Student: The target is ribosomal silencing factor RsfS: METKELTQKICEILDFKKAEDITVMDVAELTVIAENFVVATGLNTQHVNSLAENLEDELAKIGVEPIRTEGMREGRWAVLDYGSVIVHIFNDETRLLYSLDKLWGRADNVTKFGRE

The starting antibody Fv is: VH: QITLKESGPTLVKPTQTLTLTCTVSGFTSYFDFDHWIRQPPGKALEWLGVIAQQGQTDYNAAFMSRLTITKDNSKNQVVLTMNNMDPVDTATYYCARTTFEIFALEYWGQGTLVTVSS VL: DIQMTQSPSSLSASVGDRVTITCKASQDIRINLAWYQQKPGKAPKLLIYDASKRATGVPDRFSGSGYGTDFTFTISSLQPEDIATYFCQQYLQIPLTFGQGTKLEIK

Here is the predicted structure of the unmutated complex.
């Protein structure tokens, strides 16, 4: 699946499951590990875990499996590595502590996903 | 096994620039974070700053005007540079690592005492 | 900045005693708290993270509890090798901040 299509599908699944502050970062010029990061916030530990599991399950229905996953049960920071896209699902305090938005974001490489 | 080791001068004169190097051995995850922390004699630990593996940094506001943290990934080194040293900066300086799985400071170097005096 | 206040500042106890140290945060940090042991001339060693989880290799006699602003660290049966200074540390937000420490001595 092409990076743009995969990124869009991931954002739609997360949005349907009510993840907050879904952000796409184009990191292709910043690193070799992925083309895009998708960053989202869960409301609490249980919601972070649910978002990660639901995303993995929905993508599995279309034959898309992660290369690796980390943090899937801790509810602080789940990582789902789909190769061209790496998904980061945080609880709110962990997203702010080491702020991937701050470390990887610029005015020209960040797109907010959502109704506005 | 991850190990960290600080190296650099143990004596610095007031106004000089301190440069310390932390050499990291062992596995490094892409999302591990490396920190510099200091402990003045008989006082609490003070967090100085953090660097991501890609080189992005964040600093304690109290030190950010004279503090730079950089990485040399080819040598597995994290470098602290602190300008305009003063006797109040005398402390044991540590590098430490937060691993992805544990958000506390899980790995610490042995520390190096830096004395700032004439 | 989040201030971390430990009590007591020092403590003397006998081998086999139950030891309790408390830590207060100046604002709600949920479970984002760690406890460290530091022996003279050595780096801190992580004992407890996420308020209550023991780090790998830490003996069962060490435990932590709490949520929000009030946290407790306990040694259930003090051993001679537990002589050290103990620190709490918050990691809700930067700057990371530490308690001033509790110096533990054996009677």
């Amino acid at each position: 699946m092409e990076t743009k299509e995969l990124t869009q599908k991931i954002c739609e699944i997360l949005d349907f499951k009510k993840a907050e502050d879904i952000t796409v970062m184009d990191v292709a010029e910043l690193t070799v590990i992925a083309e895009n990061f998708v960053v989202a916030t869960g409301l609490n530990t249980q919601h972070v875990n649910s978002l990660a599991e639901n995303l993995e399950d929905e993508l599995a229905k279309i034959g898309v499996e992660p290369i690796r996953t980390e943090g899937m049960r801790e509810g602080r920071w789940a990582v789902l590595d789909y190769g061209s896209v790496i998904v980061h699902i945080f609880n709110d305090e962990t997203r702010l502590l080491y702020s991937l938005d701050k470390l990887w974001g610029r005015a020209d490489n960040v797109t907010k996903f959502g109704r506005e | 096994q991850i190990t960290l080791k600080e190296s650099g001068p143990t004596l610095v004169k007031p106004t000089q620039t301190l440069t310390l190097t932390c050499t990291v051995s062992g596995f490094t995850s892409y999302f591990d974070f490396d920190h510099w922390i200091r402990q003045p004699p008989g006082k609490a630990l003070e967090w100085l700053g953090v660097i991501a593996q890609q080189g992005q940094t964040d600093y304690n506001a109290a030190f950010m005007s004279r503090l730079t943290i950089t990485k040399d990934n080819s040598k597995n080194q994290v470098v602290l540079t602190m300008n305009n040293m003063d006797p109040v900066d005398t402390a044991t300086y540590y590098c430490a690592r937060t691993t992805f799985e544990i958000f506390a400071l899980e790995y610490w170097g042995q520390g190096t005492l830096v004395t700032v005096s004439s | 900045d989040i201030q971390m206040t430990q009590s007591p500042s020092s403590l003397s106890a006998s081998v086999g005693d139950r030891v309790t140290i408390t830590c207060k945060a100046s604002q709600d940090i949920r479970i984002n708290l760690a406890w460290y042991q530091q022996k003279p001339g050595k780096a801190p060693k992580l004992l407890i993270y996420d308020a209550s989880k023991r780090a790998t290799g830490v003996p069962d006699r060490f435990s932590g509890s709490g949520y929000g602003t009030d946290f407790t660290f306990t040694i259930s049966s003090l051993q001679p090798e537990d002589i050290a200074t103990y620190f709490c540390q918050q990691y809700l937000q930067i700057p990371l901040t530490f308690g001033q420490g509790t110096k533990l001595e054996i009677k």

Tutor: All the structures and outcomes here are computed predictions of the interface, not measurements.

Student: Numbering each chain sequentially, what does light Arg30His do?

Tutor: Predicted affinity is lower, so the starting design remains the parent. Light Arg30, in CDR-L1, forms salt bridges with target Asp92 and Glu93. Histidine is shorter and mostly uncharged, so it probably serves this acidic pair less well, although its placement is uncertain.

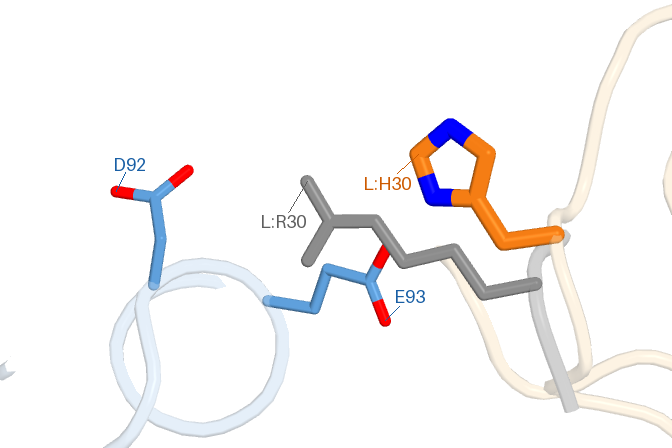
Light Arg30His beside target Asp92 and Glu93, with the old side chain gray, the new one orange and target residues blue. Only one of the repeated predictions is pictured each time, with dashes for its possible hydrogen bonds; only those that persist from model to model count as bonds in the text.

Student: What about heavy Phe31Trp, in CDR-H1?

Tutor: This swap is predicted to improve binding, and the design becomes the parent. Phenylalanine rests against target Trp77 and His88. Tryptophan keeps both and also reaches Ile33, Phe37, Val79 and Ile86, suggesting that its larger ring system covers more of this mostly hydrophobic surface, formed largely by strands.

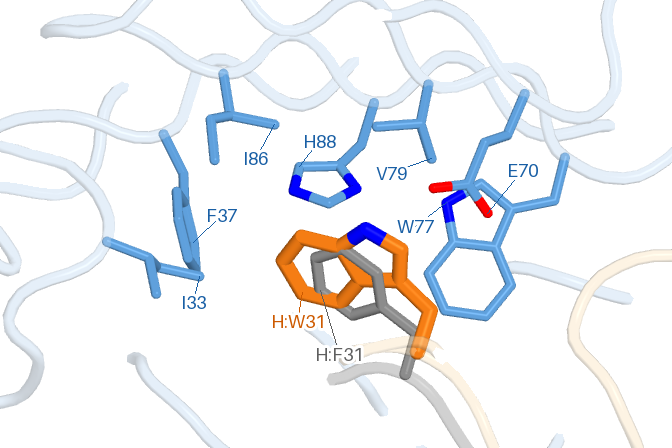
Heavy Phe31Trp with target Ile33, Phe37, Trp77, Val79, Ile86 and His88.

Student: And heavy Phe103Trp, in CDR-H3?

Tutor: It is expected to reduce affinity, so the parent stays. Heavy Phe103 lies against target Arg76, Trp77, Thr94, Leu97 and Tyr98. Tryptophan retains all but Arg76, and its extra bulk may be harder to seat here.

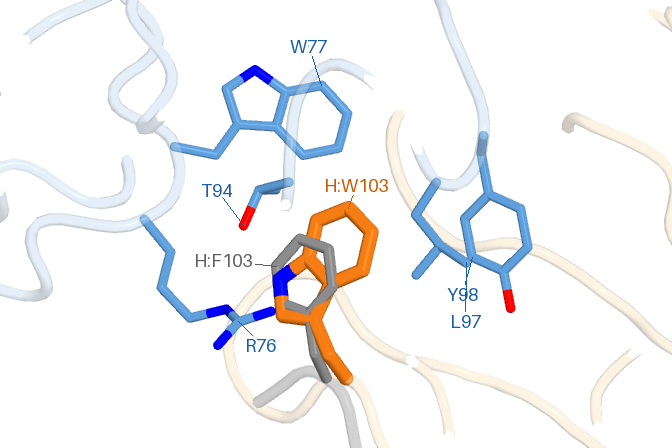
Heavy Phe103Trp among target Arg76, Trp77, Thr94, Leu97 and Tyr98.

Student: How does heavy Asp58Met/light Arg30His fare?

Tutor: The pair is predicted to be deleterious and is dropped. In CDR-H2, methionine trades a salt bridge with target Lys102 for packing against Lys102 and Leu103. Light His30 offers a hydrogen bond to target Glu93 in place of arginine's salt bridges. Since that swap is unfavorable alone, methionine's own effect is unclear.

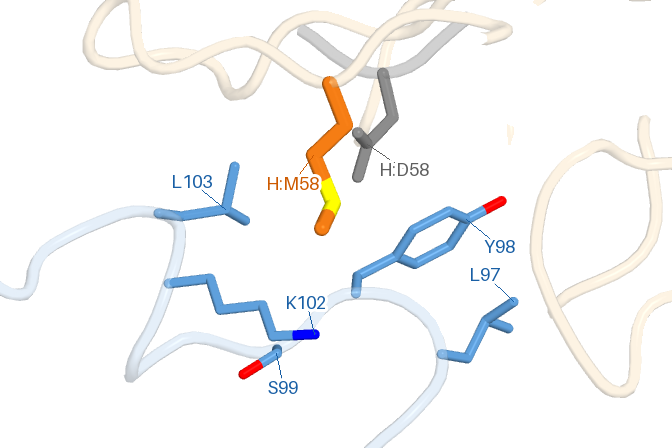
Heavy Asp58Met near target Lys102 and Leu103.

Student: What happens with heavy Phe103Leu?

Tutor: Predicted affinity is about the same, and the parent keeps phenylalanine. Leucine still meets target Arg76 and Thr94 but gives up Trp77, Leu97 and Tyr98. An aromatic ring therefore seems optional. Leucine preserves the Arg76 contact that tryptophan loses, which may help explain their different outcomes.

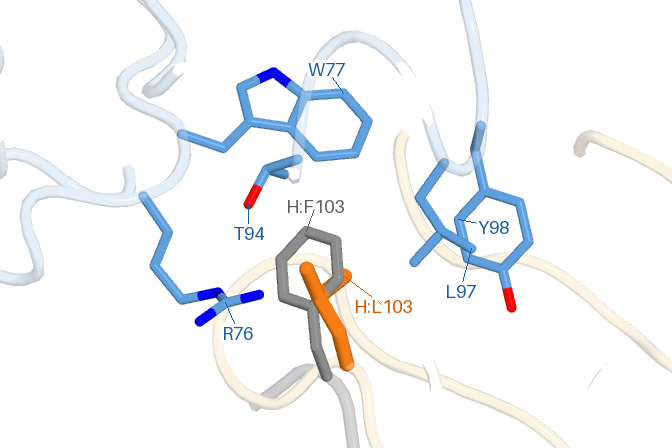
Heavy Phe103Leu with target Arg76, Trp77, Thr94, Leu97 and Tyr98.

Student: And heavy His35Val/Phe103Asp?

Tutor: Together they are predicted to impair binding, and neither is kept. Heavy His35, in CDR-H1, sits against target Tyr98, which valine only grazes. Heavy Asp103 forms a salt bridge with target Arg76 and still contacts Leu97, but loses Trp77, Thr94 and Tyr98. Light Asn32 also loses its hydrogen bonds to target Arg76 and Glu93, while heavy Glu101 comes near the similarly charged target Glu74. The new salt bridge apparently cannot offset all this, though the cost cannot be assigned to either swap.

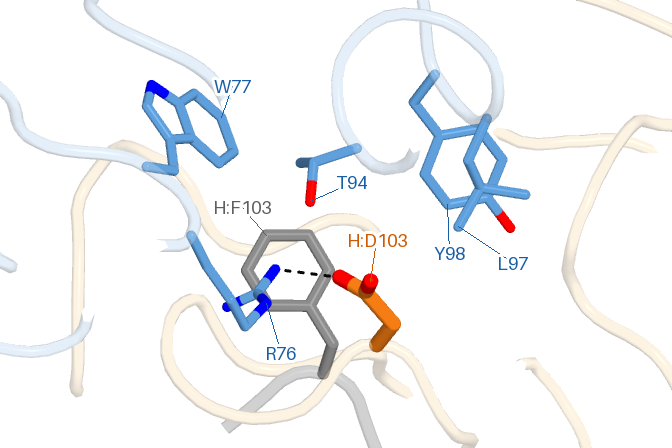
Heavy Phe103Asp with target Arg76, Trp77, Thr94, Leu97 and Tyr98.

Student: What does heavy Asp58Glu do?

Tutor: It is predicted to be neutral, leaving the parent in place. The longer acid loses the salt bridge to target Lys102 and only brushes that residue, Tyr98, Ser99 and Leu103. Elsewhere, heavy Phe33 gains contact with target Leu100, and heavy Gln54 parts from target Trp104. The salt bridge appears dispensable.

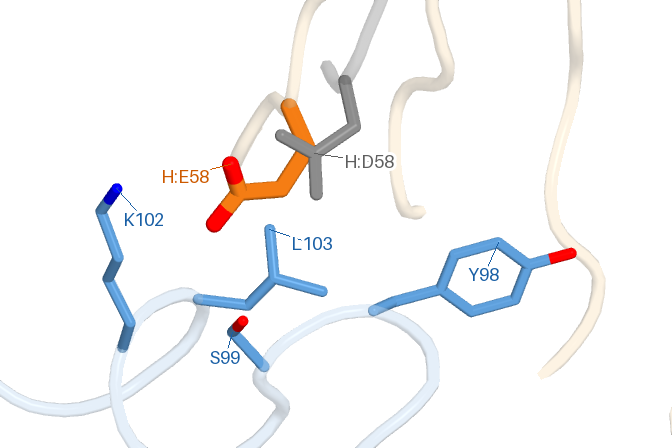
Heavy Asp58Glu beside target Tyr98, Ser99, Lys102 and Leu103.

Student: How about heavy Trp31His?

Tutor: Predicted affinity is much lower, so tryptophan stays. Histidine cannot be placed reliably, which leaves its contacts unknown. A smaller, more polar ring is probably a poor substitute across target Ile33, Phe37, Trp77, Val79, Ile86 and His88.

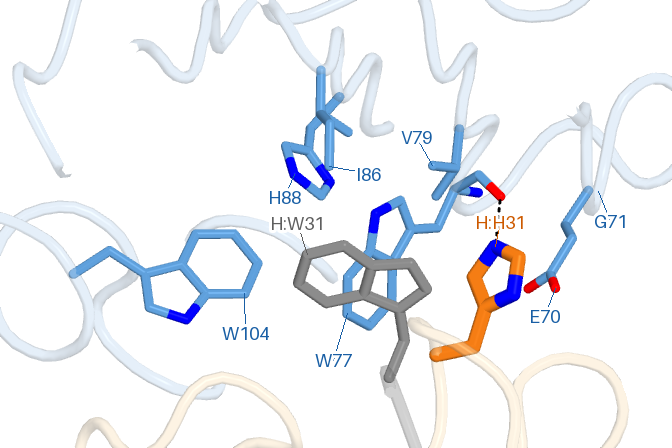
Heavy Trp31His with target Trp77, Val79, Ile86 and His88.

Student: What comes of heavy Phe100Gly, in CDR-H3?

Tutor: The swap is expected to leave affinity roughly unchanged and is not adopted. Phenylalanine contacts target Glu70, Gly71, Trp77 and Val79, whereas glycine scarcely reaches Trp77. The contacts alone do not explain this tolerance, but the ring seems to bring little net benefit.

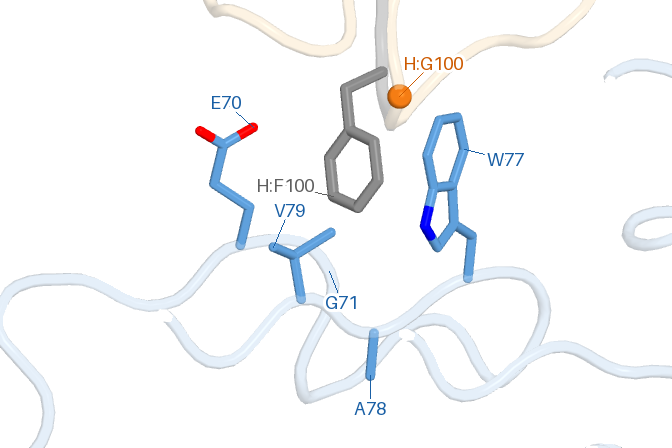
Heavy Phe100Gly near target Glu70, Gly71, Trp77 and Val79.

Student: And heavy Phe100Pro/light Ile94Val?

Tutor: This combination is predicted to be beneficial, and both swaps enter the parent. Proline keeps contact with target Trp77 and Val79 while losing Glu70 and Gly71. In CDR-L3, valine lies against target Tyr98, as isoleucine does. Heavy Glu101 now meets target Gly71 and light Tyr91 meets target Arg76, although heavy Asp32 approaches target Glu70, another negative charge. Proline may favor a useful loop shape, but this design cannot separate the two swaps.

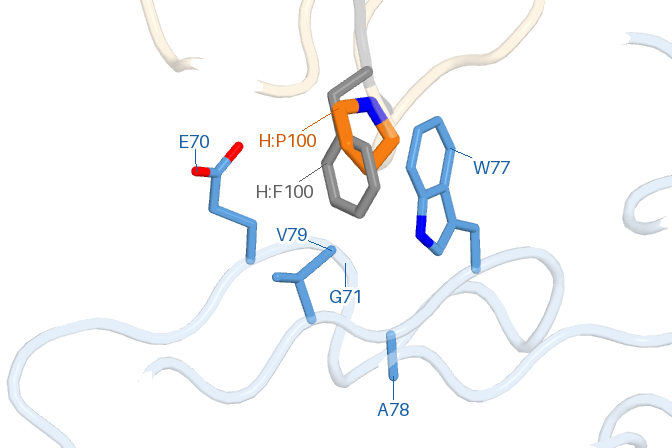
Heavy Phe100Pro with target Glu70, Gly71, Trp77 and Val79.

Student: What about heavy Pro100Ile?

Tutor: It is expected to enhance affinity and is carried forward. Isoleucine holds on to target Trp77 and Val79 and regains Glu70 and Gly71. Heavy Asp32 is no longer close to target Glu70, though packing is lost between heavy Gln56 and target Trp104, and between heavy Glu101 and target Gly71. Fuller coverage by a branched side chain and less charge repulsion could both contribute.

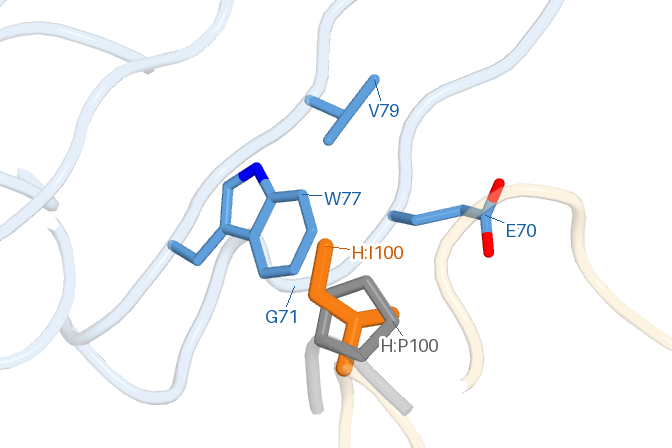
Heavy Pro100Ile with target Glu70, Gly71, Trp77 and Val79.

Student: How does heavy Asp58Leu/light Val94Lys compare?

Tutor: Its predicted affinity is lower, and the parent stands. In this parent, heavy Asp58 merely skims target Leu97, while leucine settles against target Leu103. Light Lys94 loses valine's contact with target Tyr98 and hardly reaches Leu97. Heavy Glu101 also nears target Glu74. Replacing hydrophobic packing with a charged side chain is a plausible cost, but neither swap is isolated.

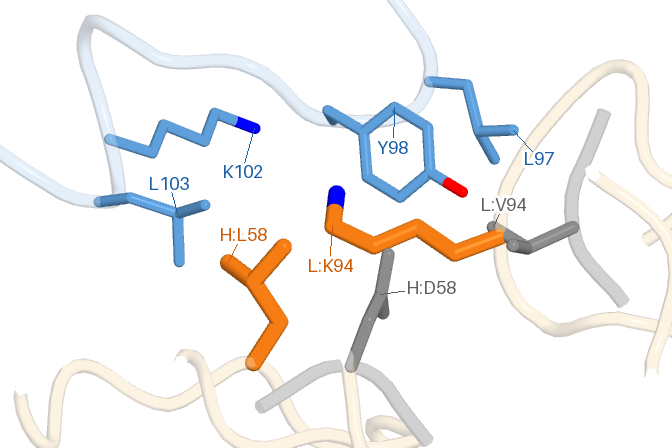
Heavy Asp58Leu/light Val94Lys with target Leu97, Tyr98, Lys102 and Leu103.

Student: And heavy Trp31Leu/light Asp50Leu?

Tutor: These swaps are predicted to impair binding severely and are set aside. Heavy Leu31 contacts target Trp77, Val79 and Trp104, leaving Ile33, Phe37, Ile86 and His88. In CDR-L2, leucine removes an acid near target Glu74 but turns the Arg76 salt bridge into simple packing. Heavy Ser29 loses its hydrogen bond to target Glu70 and light Tyr91 leaves target Arg76, while heavy Gln54 gains a hydrogen bond to target Trp104. Losing tryptophan probably matters, given the other designs at that position, but the light swap may share the cost.

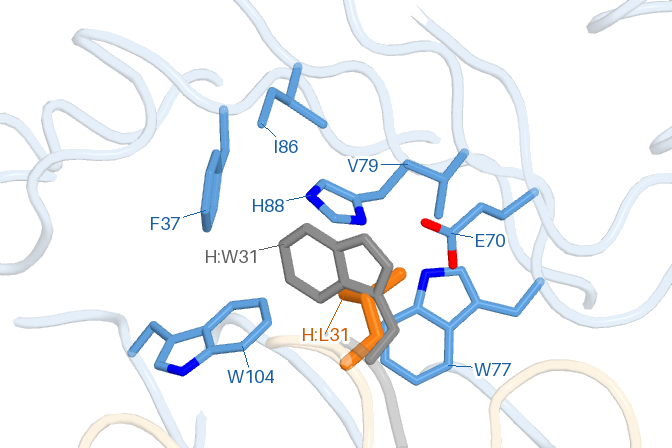
Heavy Trp31Leu among target Phe37, Trp77, Val79, Ile86, His88 and Trp104.

Student: What does heavy Tyr30Trp do in CDR-H1?

Tutor: The swap is predicted to be neutral, so tyrosine stays. Both rings lean on target Ile33, but tryptophan lacks the hydrogen bond to Thr31. Heavy Gln56 gains contact with target Trp104 as light Tyr91 loses target Arg76, so the changes may balance out.

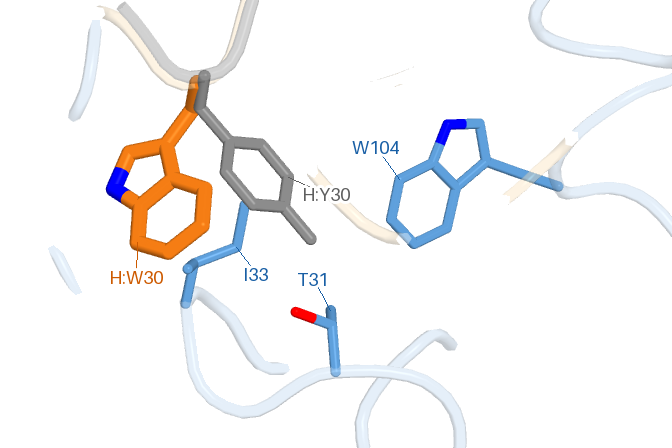
Heavy Tyr30Trp beside target Thr31, Ile33 and Trp104.

Student: And heavy Ile100Phe?

Tutor: It is expected to reduce affinity sharply, and the parent keeps isoleucine. Both side chains contact target Glu70, Gly71, Trp77 and Val79, so those partners do not explain the gap. Nearby, heavy Glu101 loses its hydrogen bond to the backbone of target Gly71, and heavy Phe103 loses target Leu97. The ring may unsettle CDR-H3, even though heavy Gln54, Gln56 and Asp58 gain packing and light Asp50 is no longer close to target Glu74.

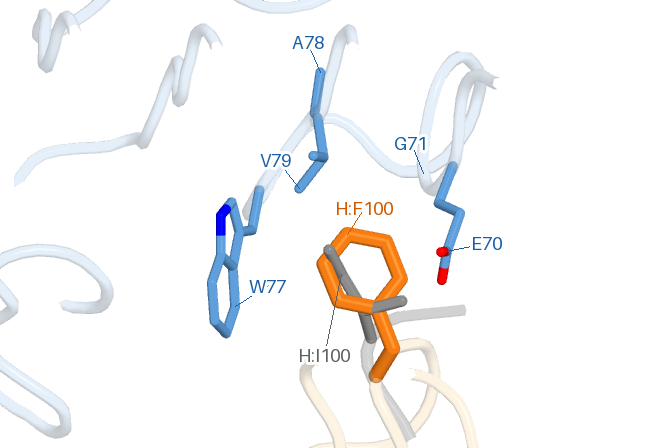
Heavy Ile100Phe with target Glu70, Gly71, Trp77 and Val79.

Student: Which design comes out best overall?

Tutor: The one carrying heavy Phe31Trp/Phe100Ile and light Ile94Val. Its predicted affinity is much higher than the starting design's, and its interface is modelled with confidence.

Its sequence is: VH: QITLKESGPTLVKPTQTLTLTCTVSGFTSYWDFDHWIRQPPGKALEWLGVIAQQGQTDYNAAFMSRLTITKDNSKNQVVLTMNNMDPVDTATYYCARTTIEIFALEYWGQGTLVTVSS VL: DIQMTQSPSSLSASVGDRVTITCKASQDIRINLAWYQQKPGKAPKLLIYDASKRATGVPDRFSGSGYGTDFTFTISSLQPEDIATYFCQQYLQVPLTFGQGTKLEIK

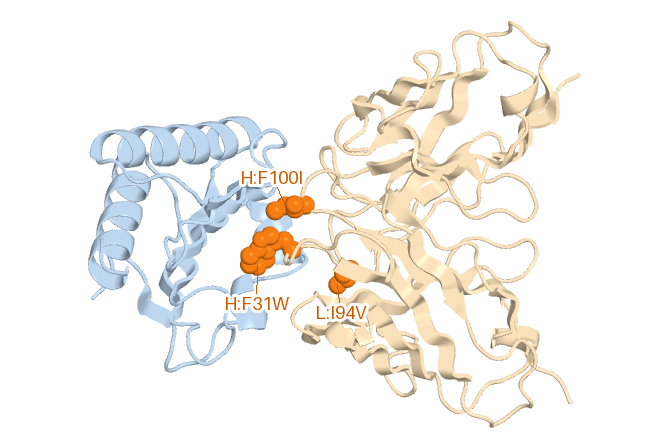
The final complex, with the target pale blue, the binder pale orange, and heavy Trp31, heavy Ile100 and light Val94 as orange spheres.

Student: So what does this target want from a binder?

Tutor: The predictions favor hydrophobic side chains of the appropriate shape around target Trp77 and Val79: a broad tryptophan at heavy 31 and a branched isoleucine at heavy 100. Heavy 103 accepts phenylalanine or leucine, while heavy His35 and light Val94 help surround target Tyr98. Among the charged contacts, they favor light Arg30 against target Asp92 and Glu93 and, less certainly, light Asp50 against target Arg76. Heavy 30 and 58 tolerate conservative swaps.

They argue against smaller side chains at heavy 31, phenylalanine at heavy 100, tryptophan at heavy 103 and histidine at light 30. Charges at heavy 103 or light 94 also look unfavorable, though that evidence comes only from paired swaps.